# Minibinder edits against a Bacillota ubiquitin-like domain

The starting design is a 92-residue, three-helix minibinder lying across the strands and loops of a ubiquitin-like domain-containing protein from Bacillota.

Target: MNEKMSINIEIPGINTTHNFLVPSDMSVSKITVLVLQTLMEEYPDAQGSKNENHMLIQESTGKALVQNCGLKQLGIVNGETLLLV

Starting design: MVEKLTEEEVFEEFEGYSKEELKFNLKKNKKAIEEDKEEIEFYEEKIEELEQGESEKAEKKIKYYKRWIKYLKIHLKALELIVKVLKELLKK

Structure prediction before any mutation:
């Protein structure tokens, strides 16, 4: 049984925040894809920057997160806010 | 306190890539750097326009744009580090 983590994803470019429940070992890259897919369904006109190299940034530290690591591996804890840039 | 993405972390992500994958990612990240720079300049100009006005609505937008620029700059620095590492890996 995979451990799940609740995280808040903030998208500063459209000033929205959403809560996601994800496996703690899901990679940052997979989380990013999941978040982008969800946002496209809910905010179809949210097409500011089309920079394809999206990254998650840990709000508490300002650290940009590597793509191939899971949140637990990176020390992210339940309830933290990550920013999608 | 700000923590930064380290060169070692970036090396670990890309060290297993083929030469062709490294070249592709180099081009992709260089393009992303220019896109970030353009977006930062765009919002900096928006802030300057808003600062000529005196309204609570303008002040709120300025705060939002400054916050967005903050994270764009963090993203830009991460991309610059990735480009540096990709260039180093291609020289080996």
């Amino acid at each position: 049984m995979n451990e799940k983590m609740s995280i808040n994803i903030e998208i500063p470019g459209i000033n929205t925040t959403h809560n996601f429940l994800v496996p703690s070992d899901m990679s940052v890259s997979k989380i990013t894809v999941l978040v982008l897919q969800t946002l496209m369904e809910e905010y179809p006109d949210a097409q500011g920057s089309k920079n394809e190299n999206h990254m998650l940034i840990q709000e508490s530290t300002g650290k940009a997160l590597v793509q191939n690591c899971g949140l637990k591996q990176l020390g992210i804890v339940n309830g933290e806010t990550l920013l999608l840039v | 306190m700000v923590e930064k993405l380290t060169e070692e972390e970036v090396f670990e992500e890309f060290e297993g890539y083929s030469k062709e994958e490294l070249k592709f990612n180099l081009k992709k990240n260089k393009k992303a750097i220019e896109e970030d720079k353009e977006e930062i300049e765009f919002y900096e100009e928006k802030i300057e326009e808003l600062e000529q006005g005196e309204s609570e609505k303008a002040e709120k937008k300025i705060k939002y744009y400054k916050r967005w620029i903050k994270y764009l700059k963090i993203h830009l620095k991460a991309l610059e580090l990735i480009v540096k590492v990709l260039k180093e890996l291609l020289k080996k």

The binder's N-terminus and helix 1 meet target Thr61, Lys63 and Gln67, while helix 2 follows the loop around target Asn53. Helix 3 covers the target's hydrophobic Met55, Ile57, Leu83 and Val85.

All structures and effects come from comparing computed predictions, not from measurement. Each candidate edits the reference, the best binder so far, which stays unless a replacement is stated.

## 1. Glu3Gln, Asn29Leu

Glu3 makes a backbone hydrogen bond with target Thr61, and Asn29 bonds to target Asn53. Per the model, these edits probably leave recognition intact. Both bonds disappear but the residues stay in contact, so neither bond seems essential.

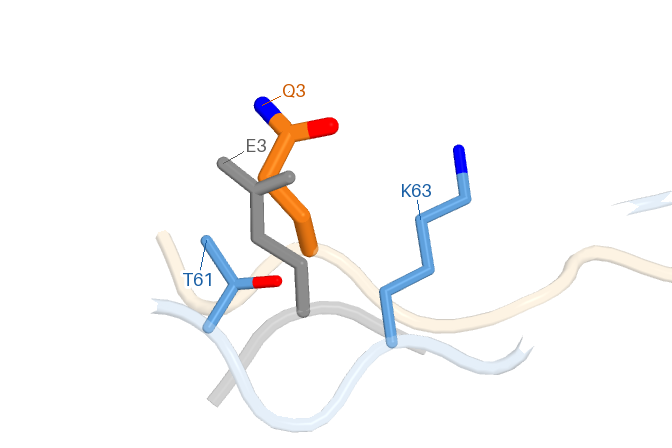
Glu3Gln beside target Thr61 and Lys63, with the old side chain gray, the new one orange and target residues blue. These views use one predicted model apiece and draw its polar contacts as dashes; a bond that most other predictions lack is treated as absent in the text.

## 2. Leu5Trp, Trp68Asn

Leu5 grazes target Ala64 and Val66; Trp68 covers target Pro12, Gly13 and Val85. The variant is dropped, with much weaker predicted binding. Trp5 gains contacts, but Asn68 reaches only target Pro12, suggesting that losing the ring is costly.

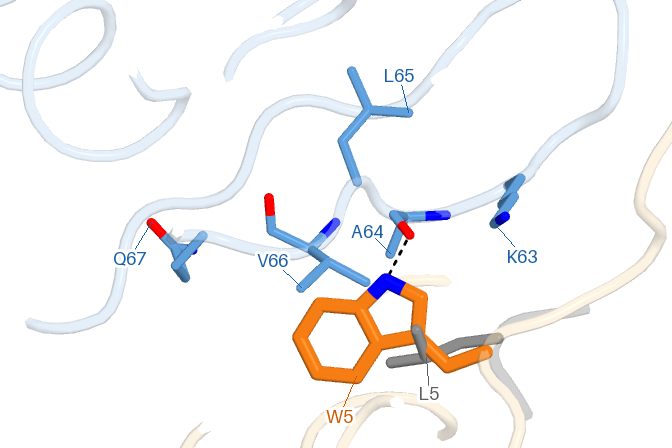
Leu5Trp near target Ala64, Leu65 and Val66.

## 3. Glu12Val, Glu35Asp

Glu12 has no lasting target contact, and Glu35 skims target Lys50 to Glu52. These edits reinforce the predicted interaction, giving a new reference. Neither makes a firm contact, and although binder Glu13 and Tyr64 engage more, the cause is unclear.

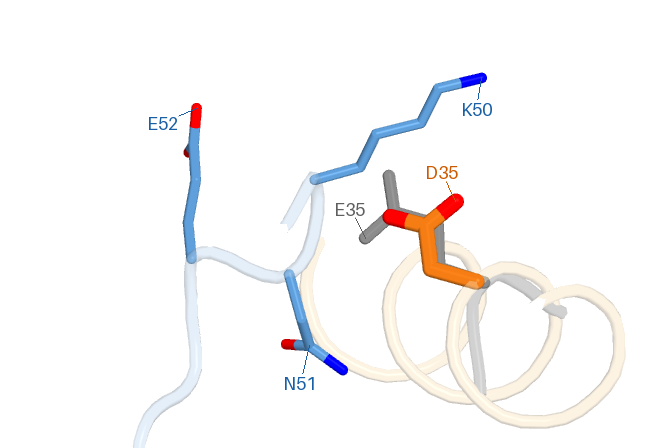
Glu35Asp near target Lys50, Asn51 and Glu52.

## 4. Met1Gln, Leu5Asp, Trp68Tyr, His75Leu

Met1 and Leu5 touch the target lightly, Trp68 covers target Pro12, and His75 bonds to the target's Asn53 backbone. Per the model, the edits probably impair recognition severely. No reliable placement emerges. Leucine cannot make that side-chain bond, but any of the four could be responsible.

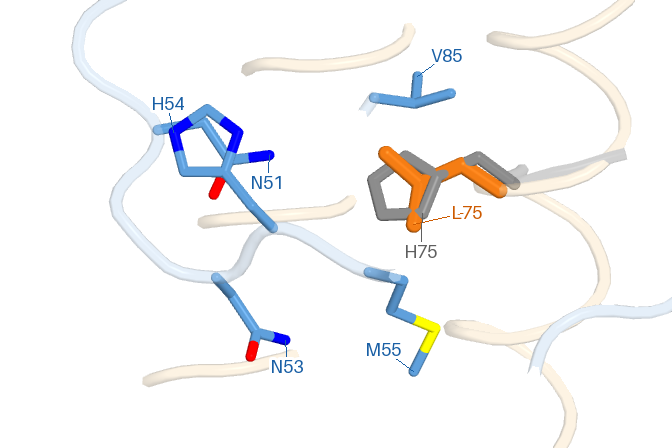
His75Leu near target Asn53, Met55 and Val85.

## 5. Val12Ile, Leu79Phe

Val12 lacks a stable partner, and Leu79 brushes target Asn51 and Asn53. This variant is predicted to bind worse and is dropped. Phe79 meets target Asn53 and Met55, perhaps crowding binder Asn29 and His75, which lose contacts there.

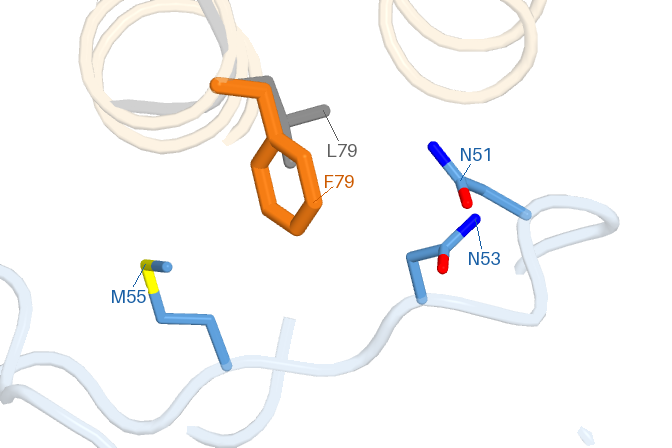
Leu79Phe near target Asn53 and Met55.

## 6. Glu13Asp, Tyr64Gln

Glu13 bonds to the target's Gln67 backbone, and Tyr64 to its backbone from Pro12 to Asn15. The edits strengthen the modelled interaction and enter the reference. Gln64 gives up those bonds, while Asp13 adds bonds to target Asn68. The shorter carboxylate probably fits this loop better.

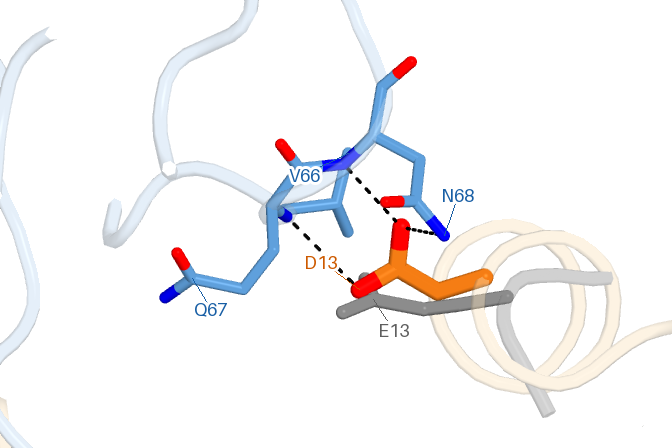
Glu13Asp beside target Val66, Gln67 and Asn68.

## 7. Glu3Lys, Leu5Ile, Asp13Tyr, Leu79Ala

Glu3 contacts target Thr61 and Lys63, Asp13 grips the target's Gln67–Asn68 loop, and both leucines are peripheral. Per the model, recognition probably suffers greatly. Tyr13 loses the loop bonds and Lys3 puts like charge beside target Lys63; either could contribute.

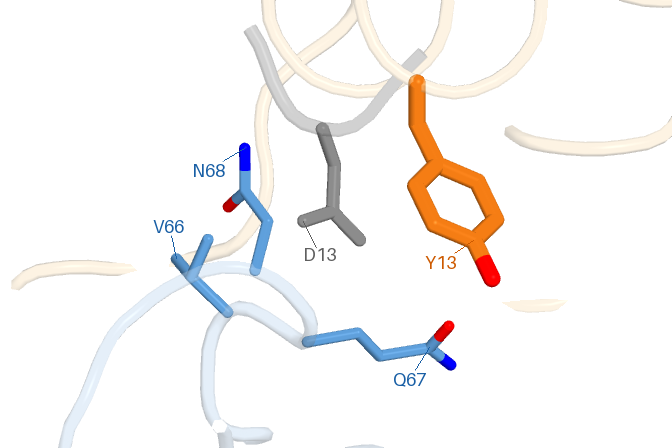
Asp13Tyr near target Val66, Gln67 and Asn68.

## 8. Asn25Glu, His75Lys

Asn25 has no regular partner; His75 bonds to target Asn53 and rests against target Met55 and Val85. The variant is kept as the reference, with better predicted binding. Glu25 bonds to target Gln67. Lys75 retains histidine's contacts and adds a backbone bond to target Val85, whose C-terminal position plausibly suits a positive charge.

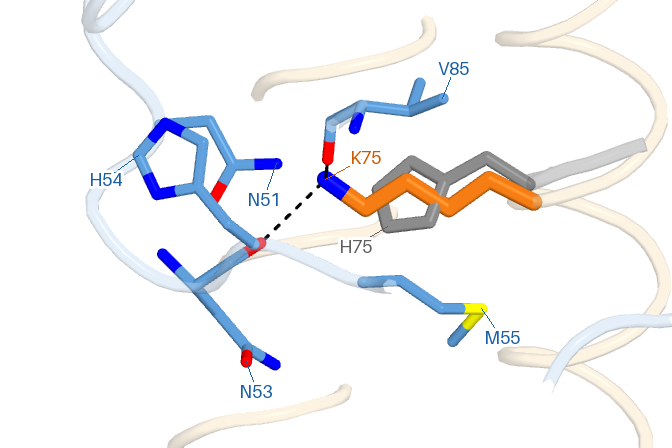
His75Lys near target Asn53, Met55 and Val85.

## 9. Glu3Ser, Lys4Leu, Leu5Asp, Phe14Tyr

Glu3 and Leu5 contact target Thr61, Lys63 and Val66, while Lys4 and Phe14 make only glancing contact. The edits greatly undermine the predicted interaction. All four positions disengage and binder Glu9 loses its salt bridge to target Lys63, suggesting that this edge lifts away.

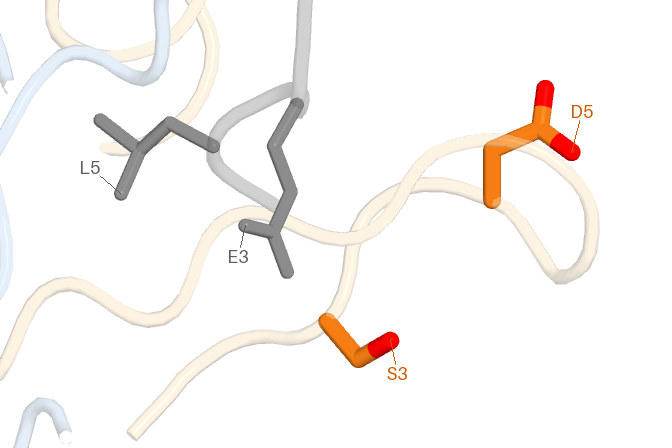
Glu3Ser and Leu5Asp, with the old binder laid onto the new pose and no target residue close enough to draw.

## 10. Val2Leu, Lys28Phe, Ala32Gly, Trp68His

Val2 grazes target Thr61, Lys28 and Ala32 meet target Asn53, and Trp68 covers target Pro12, Gly13 and Val85. Per the model, these edits probably enhance recognition, and the candidate becomes the reference. Phe28 lies against target Glu52 and Asn53. His68 keeps a ring against target Pro12 and bonds to the target's Gly13 backbone. Either could explain the gain.

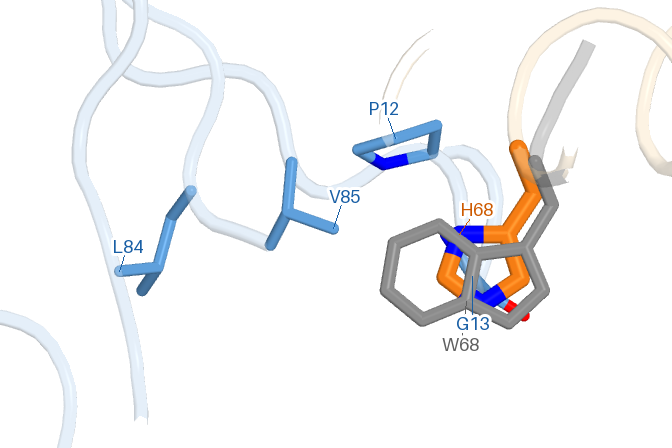
Trp68His near target Pro12, Gly13 and Val85.

## 11. Glu3Ala, Asp13Trp, Glu39Ala, Ile74Asn

Glu3 and Asp13 bond to the target backbone, Glu39 skims target Gln47, and Ile74 contacts target Ile57. The variant is dropped, as predicted binding falls sharply. Ala3 and Trp13 lose hydrogen bonds, and polar Asn74 hardly reaches the hydrophobic patch, so several losses may add up.

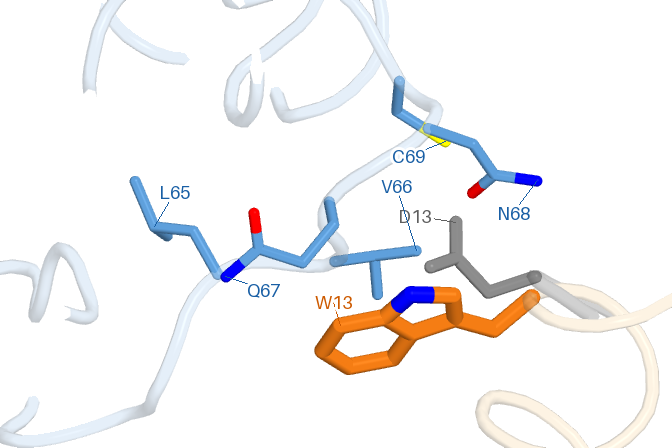
Asp13Trp near target Val66, Gln67 and Asn68.

## 12. Phe28Gln, Lys75Asn

Phe28 rests on target Glu52 and Asn53; Lys75 bonds to the backbones of target Asn53 and Val85. The edits substantially weaken the modelled interaction. Gln28 gains a bond to target Asn53 but gives up its packing. Asn75 loses both bonds, probably because it is too short.

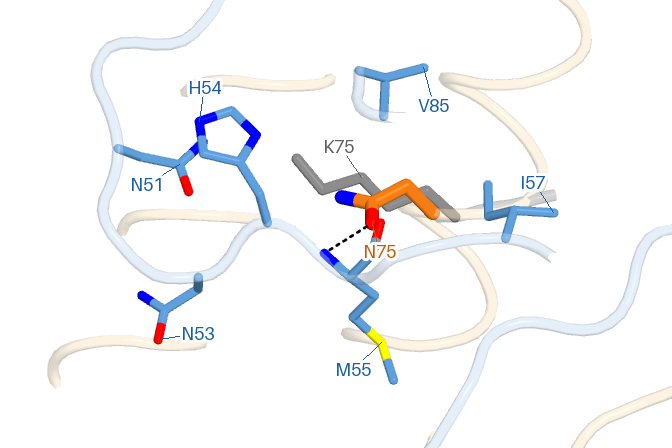
Lys75Asn near target Asn53, Met55 and Val85.

## 13. Met1His, Lys4Glu

Met1 and Lys4 only brush target Thr61 and Lys63, respectively. Per the model, the edits probably cause a large loss of recognition. Both positions detach, and binder Glu3 and Glu9 lose hold of target Lys63. These marginal residues may help position the N-terminus.

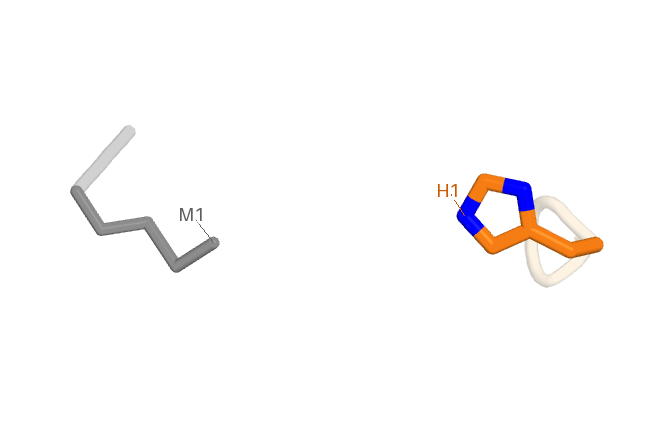
Met1His, with the old binder laid onto the new pose and no target residue within drawing range.

## 14. Glu3Asn, Leu72Met

Glu3 contacts target Thr61 and Lys63, and Leu72 contacts target Val85. The variant brings no predicted gain or loss and is not adopted. All these contacts persist, suggesting that position 3 needs no charge and position 72 accepts another flexible hydrophobic residue.

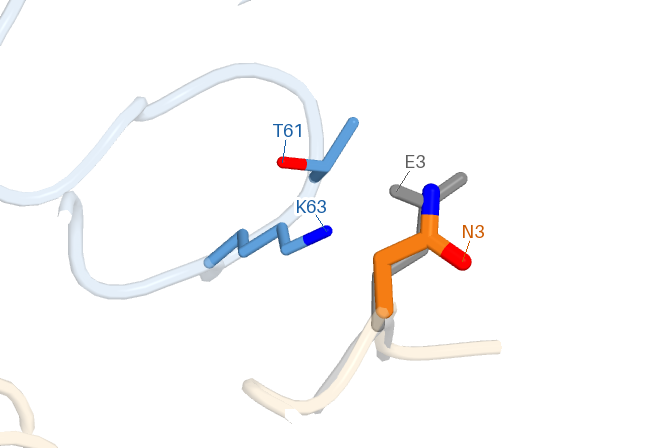
Glu3Asn beside target Thr61 and Lys63.

## 15. Glu9Arg, Glu38Ala, Glu39Pro, Gln64Ser

Glu9 pairs with target Lys63, Glu38 and Glu39 are peripheral, and Gln64 now bonds to target Gly13. The edits severely undermine the predicted interaction. The binder's placement becomes uncertain; charge reversal at position 9 and proline within helix 2 are both plausible causes.

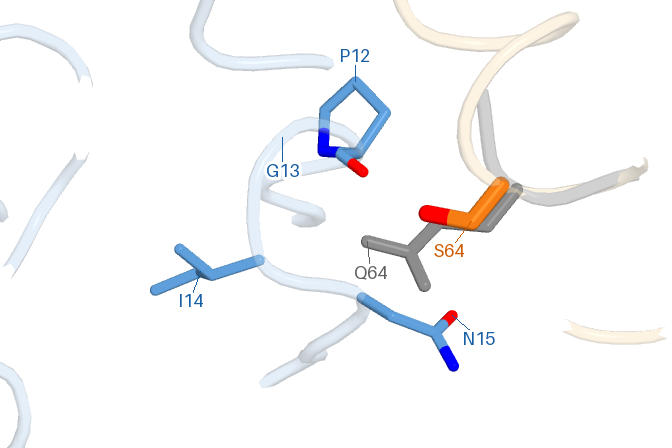
Gln64Ser near target Gly13 and Asn15, with the variant laid onto the earlier design's pose.

## 16. Glu3Gln, Gln64Leu, Ala78Gln, Leu79Tyr

Glu3 and Gln64 bond to target Thr61 and Gly13, respectively; Ala78 and Leu79 flank target Met55. Per the model, recognition is probably much poorer. Tyr79 adds bonds to target Asn53 and His54, but those at positions 3 and 64 vanish, as does binder Glu9's salt bridge. Extra bulk near target Met55 may displace the binder.

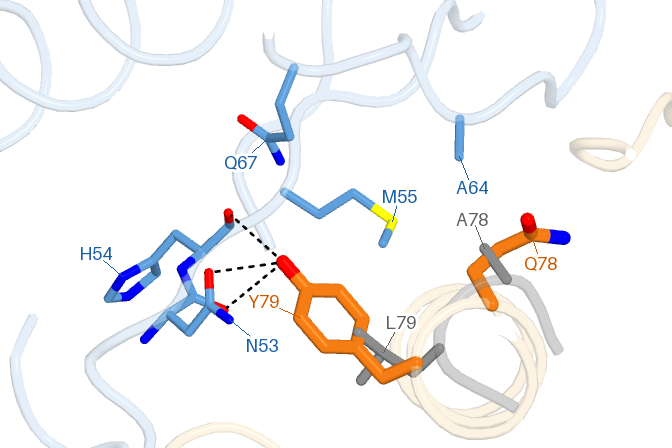
Leu79Tyr and Ala78Gln near target Asn53, His54, Met55 and Ala64.

## 17. Asp13Gln, Phe28Lys

Asp13 bonds to target Gln67 and Asn68, and Phe28 lies against target Glu52 and Asn53. The variant is set aside for weaker predicted binding. Gln13 loses the bonds and Lys28 only grazes target Asn53, probably loosening both loop contacts.

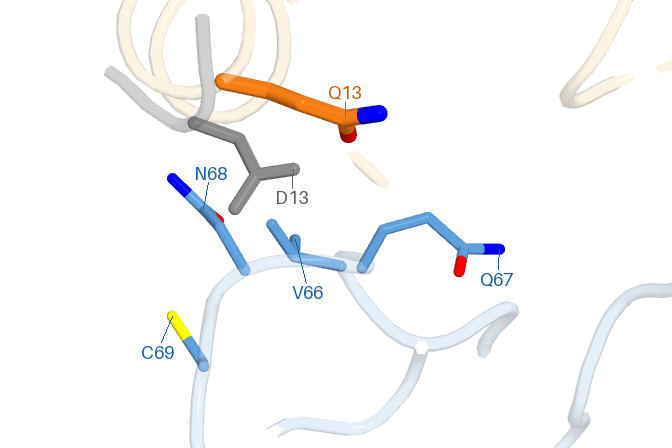
Asp13Gln near target Val66, Gln67 and Asn68.

## 18. Glu3Tyr, Gln64Phe

Glu3 bonds to target Thr61, and Gln64 to target Gly13. The edits greatly weaken the modelled interaction. Phe64 touches target Gly13 and Asn15 without bonding, Tyr3 disengages, and binder Asp13 loses backbone bonds to the target. Ring size alone seems an unlikely cause at position 64, where tyrosine was accommodated.

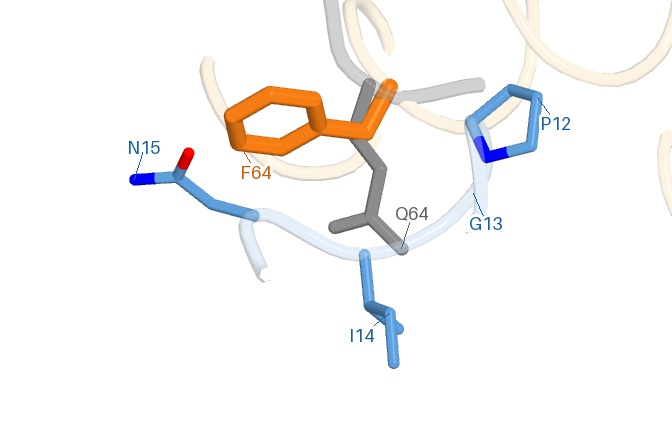
Gln64Phe near target Gly13 and Asn15.

## 19. Asp13Gln, Glu54Gly

Asp13 bonds to the target's Gln67–Asn68 loop, while Glu54 has no persistent target contact. Per the model, these edits probably impair recognition. Gln13 touches the loop but again forms no bonds, implicating the loss of aspartate, although Gly54 could also loosen the binder.

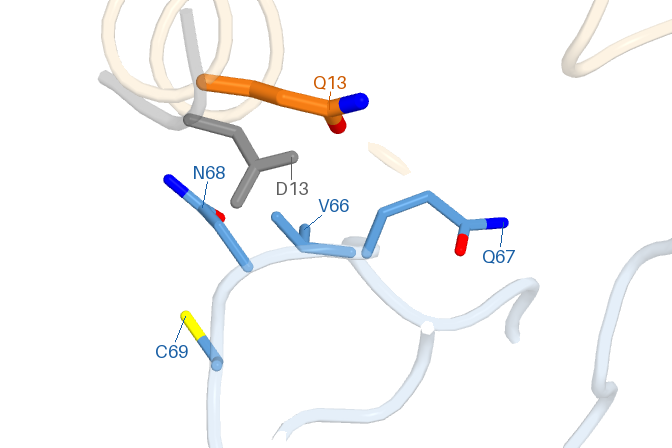
Asp13Gln beside target Val66, Gln67 and Asn68.

## What the predictions favor

Candidate 10 is the best overall and also carries the edits of candidates 3, 6 and 8. Its interface is confidently modelled, and its predicted binding is far better than the starting design's.

Final design: MLEKLTEEEVFVDFEGYSKEELKFELKFNKKGIEDDKEEIEFYEEKIEELEQGESEKAEKKIKQYKRHIKYLKIKLKALELIVKVLKELLKK

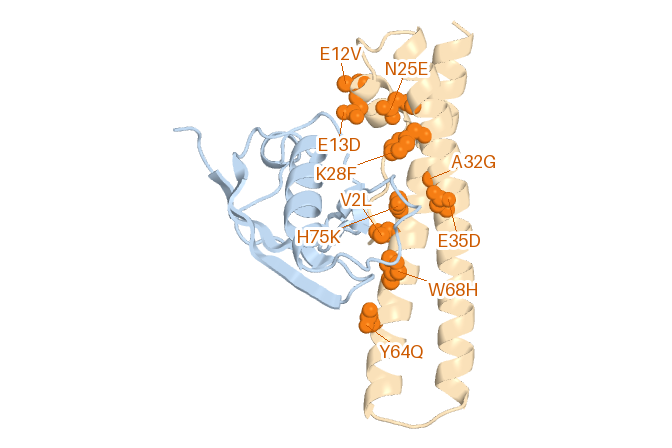
The final complex, with the target pale blue, the binder pale orange and side chains that differ from the start as orange spheres.

The predictions favor a hydrophobic core edged with polar contacts, though no edit was tested alone. Binder Tyr71, Leu72, Ile74, Ala78 and Leu79 cover target Met55, Ile57, Leu83 and Val85. Around them, the preferred binder residues are a short carboxylate at 13 for the target's Gln67–Asn68 backbone, a long positive side chain at 75 for target Asn53 and Val85, and a ring at 28 against target Glu52 and Asn53.

Near target Gly13, the predictions favor a polar ring at binder position 68 and a hydrogen-bonding residue at 64. Binder Glu9 complements target Lys63, and binder Arg67, never varied, pairs with target Glu10 and Glu59.

They argue against replacing binder Asp13 or Lys75, placing aromatic bulk at 79, or making changes that detach the N-terminus, however slight its contacts appear.